# Mutating a helical minibinder against a bacterial Swt1-like HEPN domain

The binder covered a mostly helical face of a bacterial Swt1-like HEPN domain-containing protein. Helices from the two ends of the target sequence formed a hydrophobic strip there, flanked by acidic side chains, with a short loop to one side.

Target sequence: MAALYVAFFCLENAVRDLISERLLERKGINWWDECVSPKIKRDVESLKVKEEKNKYHAQRSPALIGYTMFGNLAQIIINNWQEFSDLFPDQAWITSRFNDLEMSRNIIMHTGILPDIEIERIESIVRDWIRQVG

The starting minibinder had 92 residues and met this surface with two helices.

Starting sequence: DDEDDEIDEQYEEAFEATAERIEIFEALKEALIEMYLEMDDDGDDKVRRFIAILIELLAKWIKRQKRFLRRLIARYERFRERRRERKERRRQ

Computed backbone of the complex, before any changes:
């Protein structure tokens, strides 16, 4: 149970960091504005504003990509495919795994149950990620 | 010059965000290692193996992020060098 939350946290941030790293190096420091769709930008900015209302002293904001979920992350990769195609065999590799991760998270968050099949699925995806990116 | 200031701020934010993520994930990796070492090997093989793969993910990711931070600093230094050269040409 706790390990699955850690796994989602680790994997999301590894994907966010890969995206940030690749797009920054290839498109420059302004990559967020240039490479990310208007819809994702709006969704992210709305979430950022909502979270900032709940803080008395704003210390620092996380990077905008920090407000993204697996669905957004897959879309960013696919919309900028030429910058990632050397790492992954095809776009379906990304969409199927990220969709599985998103659905597994929803199941666990709705049920609070840690089924063995979900552990095995997530472990397999983590192993696949390490093989392709690691 | 206002554009240069915005670029400086973007780099500073990127440095700070990257360094913070590294610190957080090193602490998380250490916590996972402690959890792994305290687990009974005969009772939780699947969960213990799952924690081990997460530790591996974090270790590789931390190493990657430290390398990225060095490249980011180098990129910023090249930007500052070009800015300095532009200002020199305008004065001459």
């Amino acid at each position: 149970m706790a390990a699955l939350y850690v796994a989602f946290f680790c994997l999301e941030n590894a994907v966010r960091d890969l995206i940030s790293e690749r797009l920054l190096e290839r498109k420059g420091i302004n990559w967020w504005d240039e490479c990310v769709s208007p819809k994702i930008k709006r969704d992210v900015e709305s979430l950022k504003v909502k979270e900032e209302k709940n803080k008395y002293h704003a210390q620092r904001s996380p990077a905008l990509i920090g407000y993204t979920m697996f669905g957004n992350l897959a879309q960013i990769i696919i919309n900028n495919w030429q910058e990632f195609s050397d790492l992954f065999p095809d776009q379906a590799w990304i969409t199927s795994r990220f969709n599985d991760l998103e659905m597994s998270r929803n199941i666990i968050m709705h049920t609070g149950i840690l089924p063995d099949i979900e552990i095995e699925r997530i472990e397999s995806i983590v192993r696949d990620w390490i093989r392709q990116v690691g | 010059d206002d554009e240069d200031d915005e670029i400086d701020e973007q780099y500073e934010e990127a440095f700070e965000a990257t360094a913070e993520r590294i610190e957080i994930f090193e602490a998380l990796k250490e916590a996972l290692i402690e959890m792994y070492l305290e687990m009974d090997d005969d009772g939780d093989d699947k969960v213990r193996r799952f924690i081990a793969i997460l530790i591996e993910l974090l270790a590789k990711w931390i190493k990657r992020q430290k390398r990225f931070l060095r490249r980011l600093i180098a990129r910023y230094e090249r930007f500052r060098e070009r800015r300095r050269e532009r200002k020199e040409r305008r004065r001459q």

Every structure here was predicted, and every effect on binding was judged by calculation rather than measured. Each step mutated the running best and was compared with it. Residues belong to the binder unless marked as the target's.

## Step 1: Glu20Asn + Phe68Asp

Glu20Asn + Phe68Asp was strongly disfavored by the calculation, so the starting design was retained. The variant could not be placed reliably on the target. Glu20 had made no consistent contact, whereas Phe68 had rested against target Glu21 and Glu25, where an aspartate would plausibly be repelled.

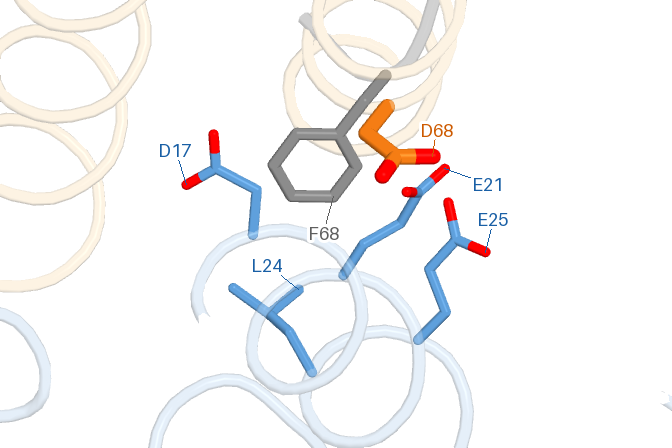
Phe68Asp, overlaid on the earlier pose near target Glu21 and Glu25, with the old side chain gray, the new one orange and target residues blue. The close-ups each come from a single predicted structure, whose polar contacts are dashed; the text counts only contacts that most of the models share.

## Step 2: Phe50Leu + Ile53Ala

Phe50Leu + Ile53Ala was computed to be favorable and became the running best. Leu50 kept the phenylalanine's contacts with target Ala7, Ile119, Ile122 and Glu123, giving up target Ala3 and Leu4. Ala53 stayed on target Val126 and exchanged target Ile130 for Arg127. Nearby, Ile51 reached target Ala3, and Lys46 settled against target Asp116 and Glu120. The smaller pair may have let the second helix seat more closely.

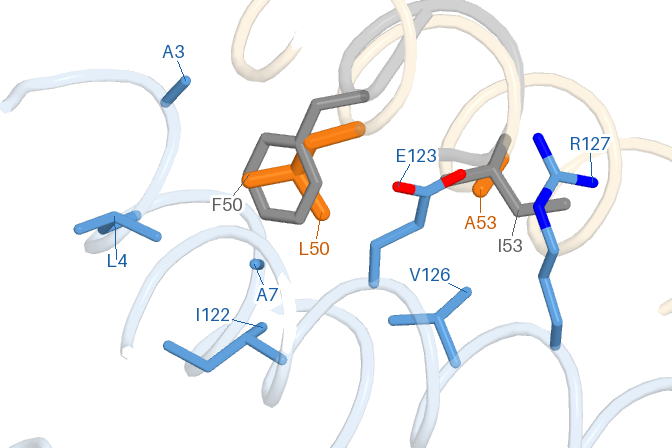
Phe50Leu + Ile53Ala among target Ala7, Ile122, Glu123, Val126 and Arg127.

## Step 3: Gln10Leu + Phe25Ile

The calculation favored Gln10Leu + Phe25Ile, and both mutations joined the running best. Leu10 lost the glutamine's hydrogen bond to target Asn30 but gave target Ile29 a nonpolar partner. Ile25 withdrew from target Phe9 and Asn13, while Arg21 gained packing and a hydrogen bond with that asparagine. Removing the ring may have made room for the arginine, although neither mutation was tested alone.

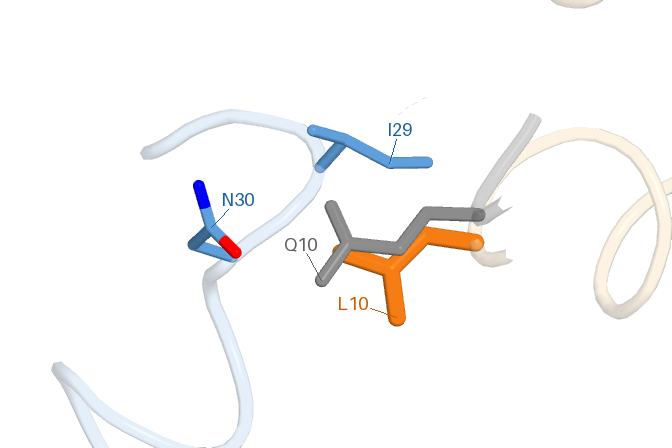
Gln10Leu beside target Ile29 and Asn30.

## Step 4: Lys46Pro + Leu58Gln

Lys46Pro + Leu58Gln was computed to be neutral and was not kept. Proline gave up the salt bridge to target Glu120, but Arg49 formed one with that glutamate, perhaps compensating. Gln58 touched target Cys10 as leucine had. Arg21 also lost its hydrogen bond to target Asn13.

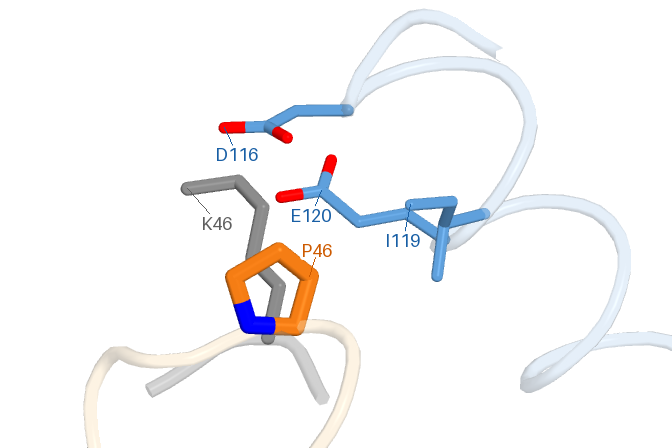
Lys46Pro near target Asp116, Ile119 and Glu120.

## Step 5: Ala14Glu + Ile73Lys

Ala14Glu + Ile73Lys was disfavored by the calculation and dropped. Position 73 stayed off the interface, while Glu14 brought a charge against hydrophobic target Leu24. Further along, Arg21 left target Asn13 and Ile24 left target Phe9, suggesting that the longer side chain had nudged the first helix.

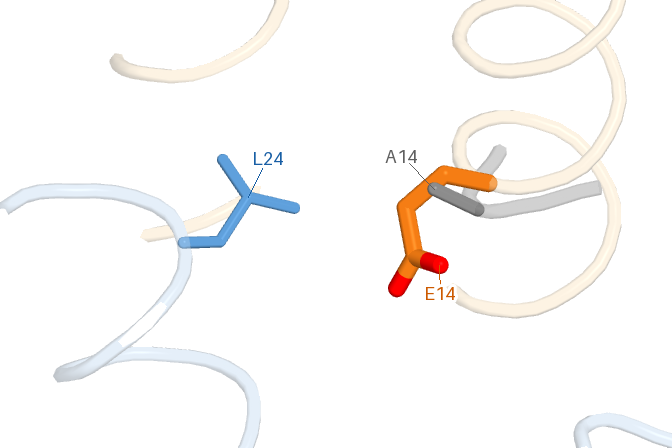
Ala14Glu next to target Leu24.

## Step 6: Glu3Lys + Ile7Asp

Glu3Lys + Ile7Asp made little computed difference, and the running best stood. Position 3 engaged nothing in either form. Ile7 had only grazed target Ile29, whereas Asp7 lay against it and hydrogen-bonded to target Asn30. Losing the hydrogen bond from Gln65 to target Asp17 may have offset this peripheral gain.

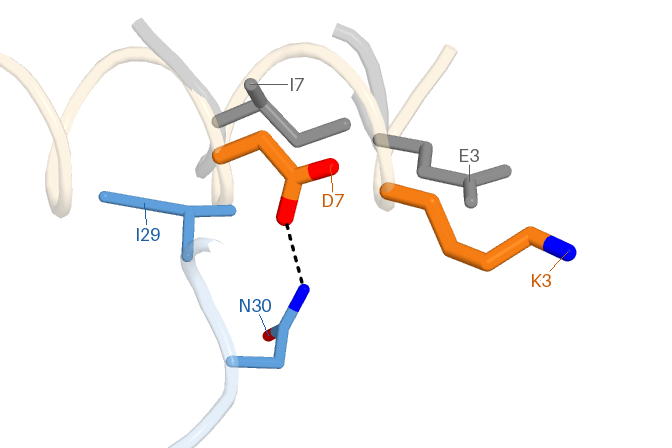
Glu3Lys + Ile7Asp with target Ile29 and Asn30.

## Step 7: Ala14Glu + Phe68Trp

Ala14Glu + Phe68Trp was computed to be unfavorable and was set aside. Trp68 retained target Glu21 and Glu25, and both new side chains reached target Leu24. As in step 5, Arg21 separated from target Asn13, which pointed toward the shared Glu14 without isolating it.

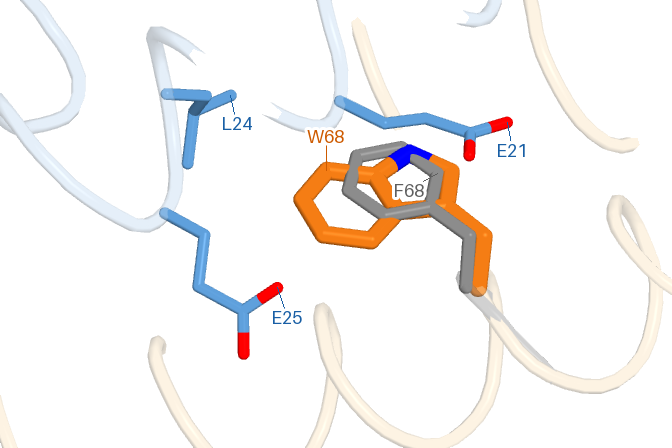
Phe68Trp against target Glu21, Leu24 and Glu25.

## Step 8: Gln65Leu + Phe68Trp

The calculation was indifferent to Gln65Leu + Phe68Trp, and neither was adopted. Leu65 still touched target Asp17 but could not hydrogen-bond to it. Trp68 again added target Leu24, and Arg71 gained a salt bridge to target Glu21. Tryptophan thus seemed tolerable, unless opposing effects had cancelled.

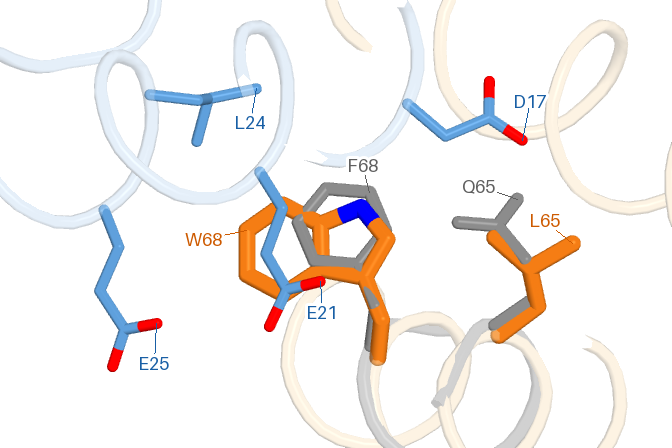
Gln65Leu + Phe68Trp along target Asp17, Glu21, Leu24 and Glu25.

## Step 9: Leu50Val + Lys60Met

The calculation disfavored Leu50Val + Lys60Met, leaving the running best unchanged. Val50 kept target Glu123 and picked up Leu4, but lost target Ala3, Ala7, Ile119 and Ile122. Valine was probably too short for this pocket. Met60 may also have contributed, since it removed a positive charge and shifted from target Ile130 to Val133.

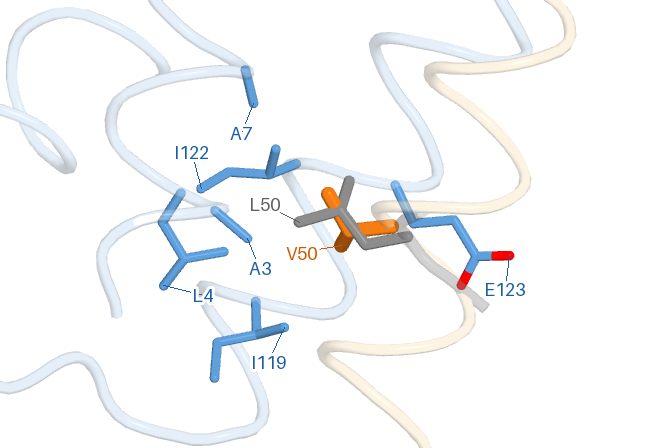
Leu50Val among target Ala3, Leu4, Ala7, Ile119, Ile122 and Glu123.

## Step 10: Leu28Ile + Phe68Trp

Leu28Ile + Phe68Trp came out as unfavorable in the calculation and was discarded. Trp68 behaved as before. Leu28 had spanned target Val6 and Phe9, but isoleucine reached only the latter, and Leu54 and Leu57 both left target Cys10. Given step 8, branching close to the backbone at position 28 was the likelier cause.

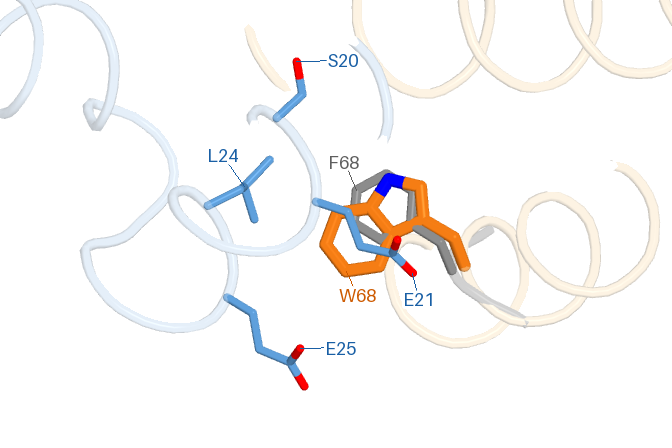
Phe68Trp near target Ser20, Glu21, Leu24 and Glu25.

## Step 11: Leu10Met + Lys60Gln

Leu10Met + Lys60Gln was computed to be unfavorable and was not carried forward. Met10 stayed on target Ile29, and Gln60 on target Ile130 and Gly134, so these contacts did not explain the result. The missing charge may have mattered, as may packing lost elsewhere at target Phe9, Cys10 and Asn13.

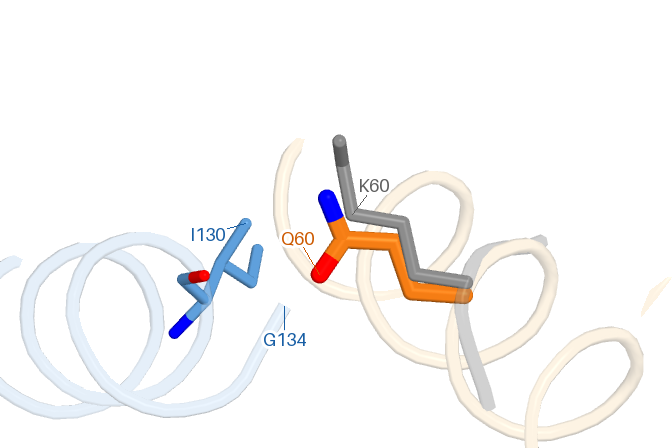
Lys60Gln beside target Ile130 and Gly134.

## Step 12: Glu16Lys + Val47Ala

Glu16Lys + Val47Ala was neither favored nor disfavored, and was left out. Glu16 had merely brushed target Arg60, and lysine had no lasting partner. Val47 had skimmed target Ala3 and Ile119, and alanine still skimmed the latter. Both positions appeared marginal to the interface.

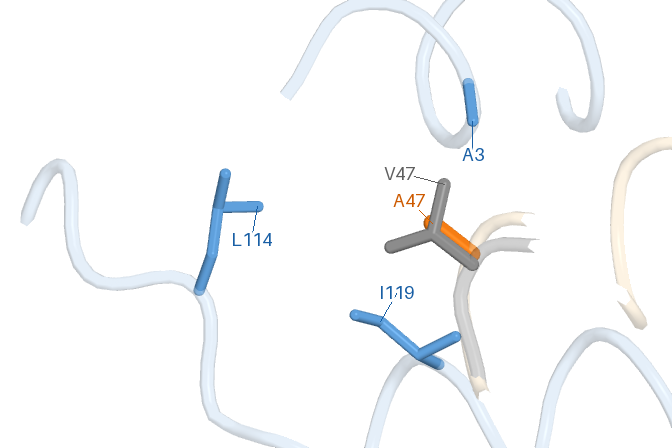
Val47Ala near target Ala3, Leu114 and Ile119.

## Step 13: Lys60Gly + Phe68Trp

Lys60Gly + Phe68Trp was disfavored by the calculation, so the running best remained. Trp68 made its usual contacts, but Gly60 lost target Ile130 and scarcely reached target Gly134. Glycine offers no side chain for packing and tends to destabilize helices, making it the more probable source of the penalty.

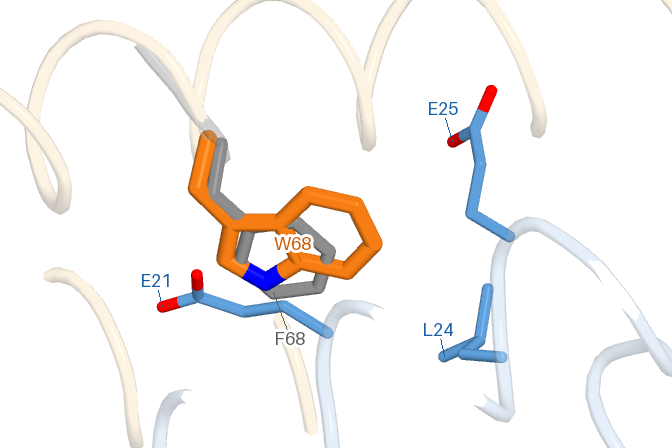
Phe68Trp with target Glu21, Leu24 and Glu25.

## Step 14: Leu57Val + Lys60Leu

Leu57Val + Lys60Leu was computed to be highly unfavorable and was rejected. Leu57 had bridged the target's helices, from Cys10 to Val126 and Ile130, and valine fell short of the cysteine. Leu60 moved from target Ile130 to Val133, and Glu56 also left that isoleucine. Thinner central packing probably compounded the loss of the lysine.

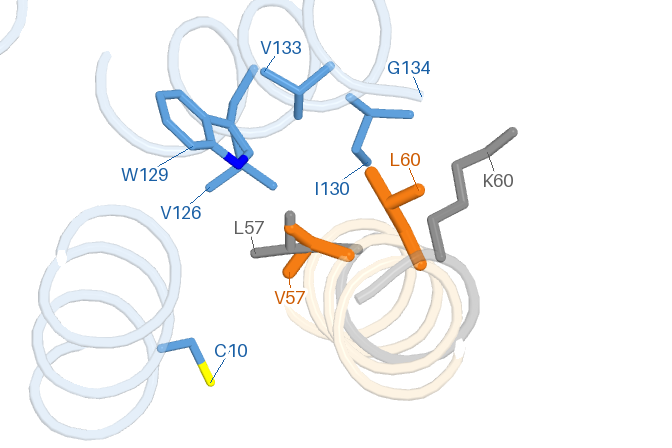
Leu57Val + Lys60Leu facing target Cys10, Val126, Ile130, Val133 and Gly134.

## Step 15: Arg64Tyr + Phe68Asn

The calculation strongly disfavored Arg64Tyr + Phe68Asn, and neither was retained. Tyr64 lay against target Glu21 but lacked the arginine's salt bridge to it and its hydrogen bond to the target Gly134 backbone. Asn68 hydrogen-bonded to target Glu21 but lost target Glu25. As in step 1, a small polar residue seemed a poor substitute for the ring, though tyrosine may have shared the blame.

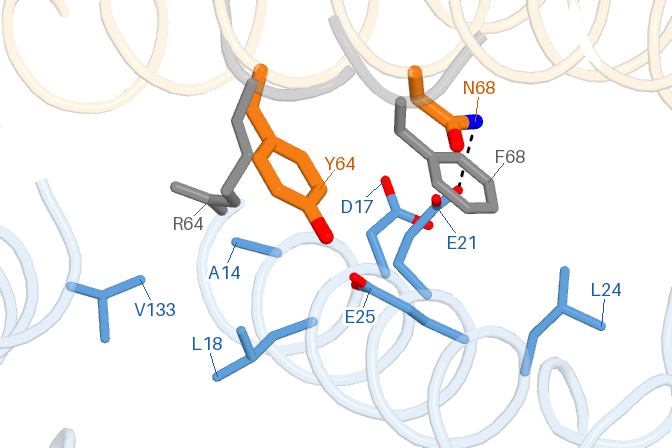
Arg64Tyr + Phe68Asn near target Asp17, Glu21, Leu24 and Glu25.

## Step 16: Arg21Lys + Leu28Tyr

Arg21Lys + Leu28Tyr was computed to be unfavorable and was dropped. Lys21 preserved the salt bridge to target Asp17 but lost target Asn13; arginine's broader head may serve both partners more easily. Tyr28 kept target Val6 and Phe9, though its bulk could explain why Ile24 left that phenylalanine.

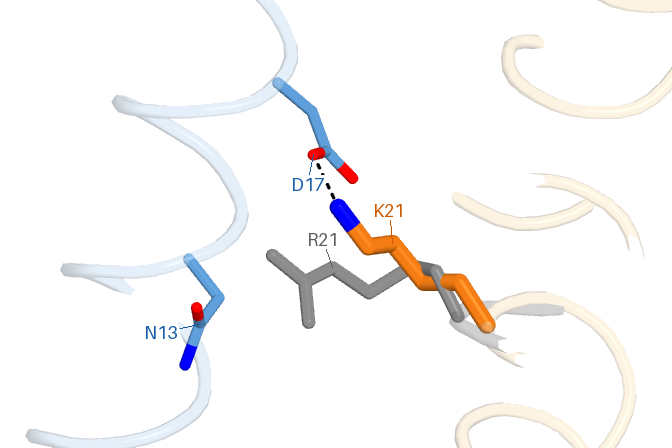
Arg21Lys beside target Asn13 and Asp17.

## Step 17: Leu10His + Leu58Ile

Leu10His + Leu58Ile was neutral by the calculation and did not replace the running best. His10 remained on target Ile29, and Ile58 on target Cys10. Leu54 traded target Cys10 for Val6 and Ile24 left target Phe9, so these losses, also seen in disfavored variants, did not always bring a net penalty.

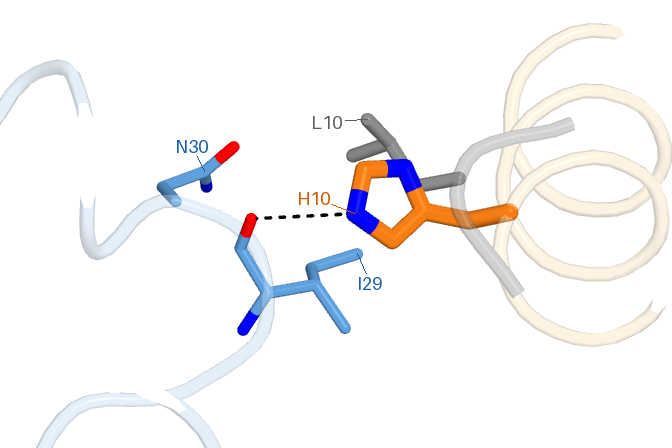
Leu10His at target Ile29 and Asn30.

## Step 18: Ala53Val + Trp61His

No clear computed preference emerged for Ala53Val + Trp61His, and it was not kept. Val53 matched the alanine's contacts with target Val126 and Arg127. His61 lost target Cys10 but still covered target Asn13, Ala14 and Asp17. Its ring nitrogen preserved the hydrogen bond to the aspartate, which may be why the smaller ring sufficed.

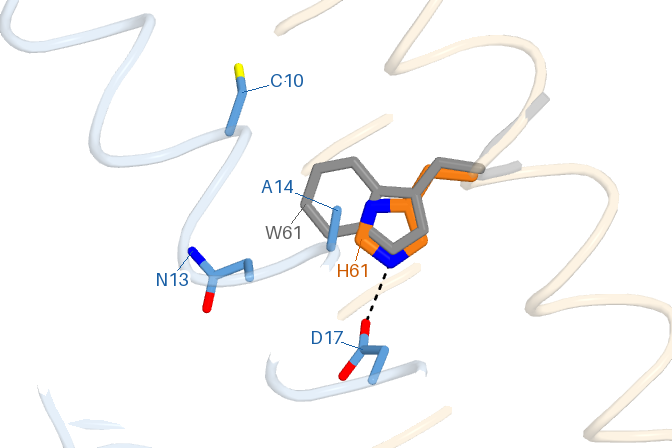
Trp61His over target Cys10, Asn13, Ala14 and Asp17.

## Step 19: Glu16Ala + Arg64Lys

Glu16Ala + Arg64Lys was computed to be about neutral, and the running best was retained. Ala16 lost a glancing contact with target Arg60. Lys64 gave up the salt bridge to target Glu21 and the hydrogen bond to target Gly134, and only grazed the surface. Those bonds therefore seemed insufficient to explain step 15, though keeping a positive charge may have helped here.

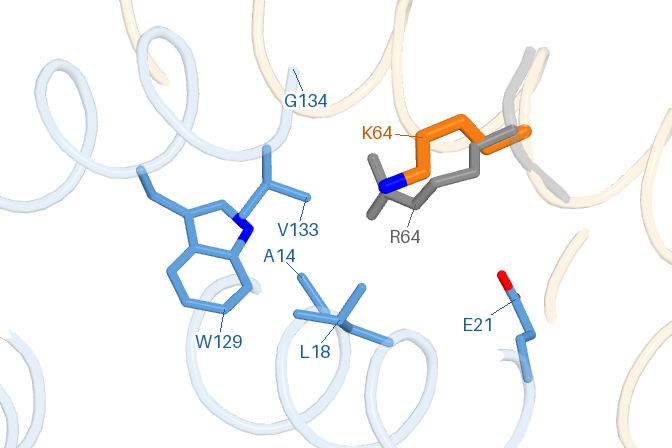
Arg64Lys near target Leu18, Glu21, Val133 and Gly134.

## The final design

The overall best was the design from step 3, carrying Gln10Leu + Phe25Ile + Phe50Leu + Ile53Ala. The calculation strongly favored it over the start and predicted its interface with confidence.

Final sequence: DDEDDEIDELYEEAFEATAERIEIIEALKEALIEMYLEMDDDGDDKVRRLIAALIELLAKWIKRQKRFLRRLIARYERFRERRRERKERRRQ

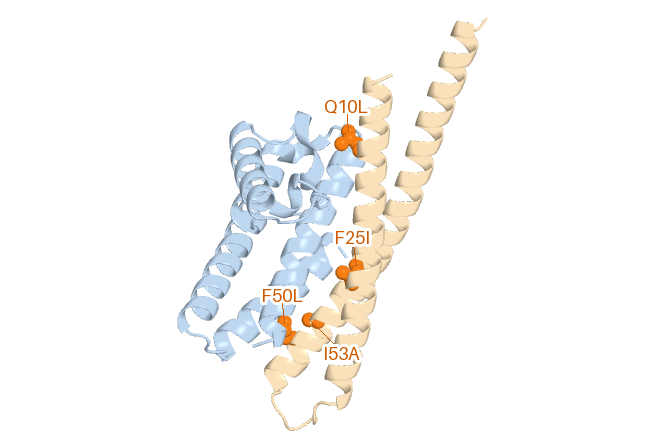
The final complex, with the target pale blue, the binder pale orange and side chains that differ from the start as orange spheres.

## What this target wants from a binder

Because mutations came in pairs, preferences at single positions remain inferences. The predictions favored an aliphatic core on the second helix, with Leu50, Leu54 and Leu57 covering the strip around target Ala7, Cys10, Ile122 and Val126. Leucine appeared to suit position 50 better than phenylalanine or valine, alongside alanine or valine at 53.

Around that core, they favored Lys60 against target Ile130 and Gly134, since every variant replacing it was disfavored. They supported a hydrogen-bonding ring at 61 for target Asp17, an aromatic residue at 68, and possibly a positive charge at 64. On the first helix, they favored Arg21 spanning target Asn13 and Asp17, Leu28 on target Val6 and Phe9, and the pairing of Leu10 with Ile25.

The mutations tried at positions 3, 7, 16, 46, 47, 58 and 65 brought no net predicted gain. The predictions argued against glutamate at 14, valine at 50 or 57, isoleucine or tyrosine at 28, and small polar or acidic side chains at 68.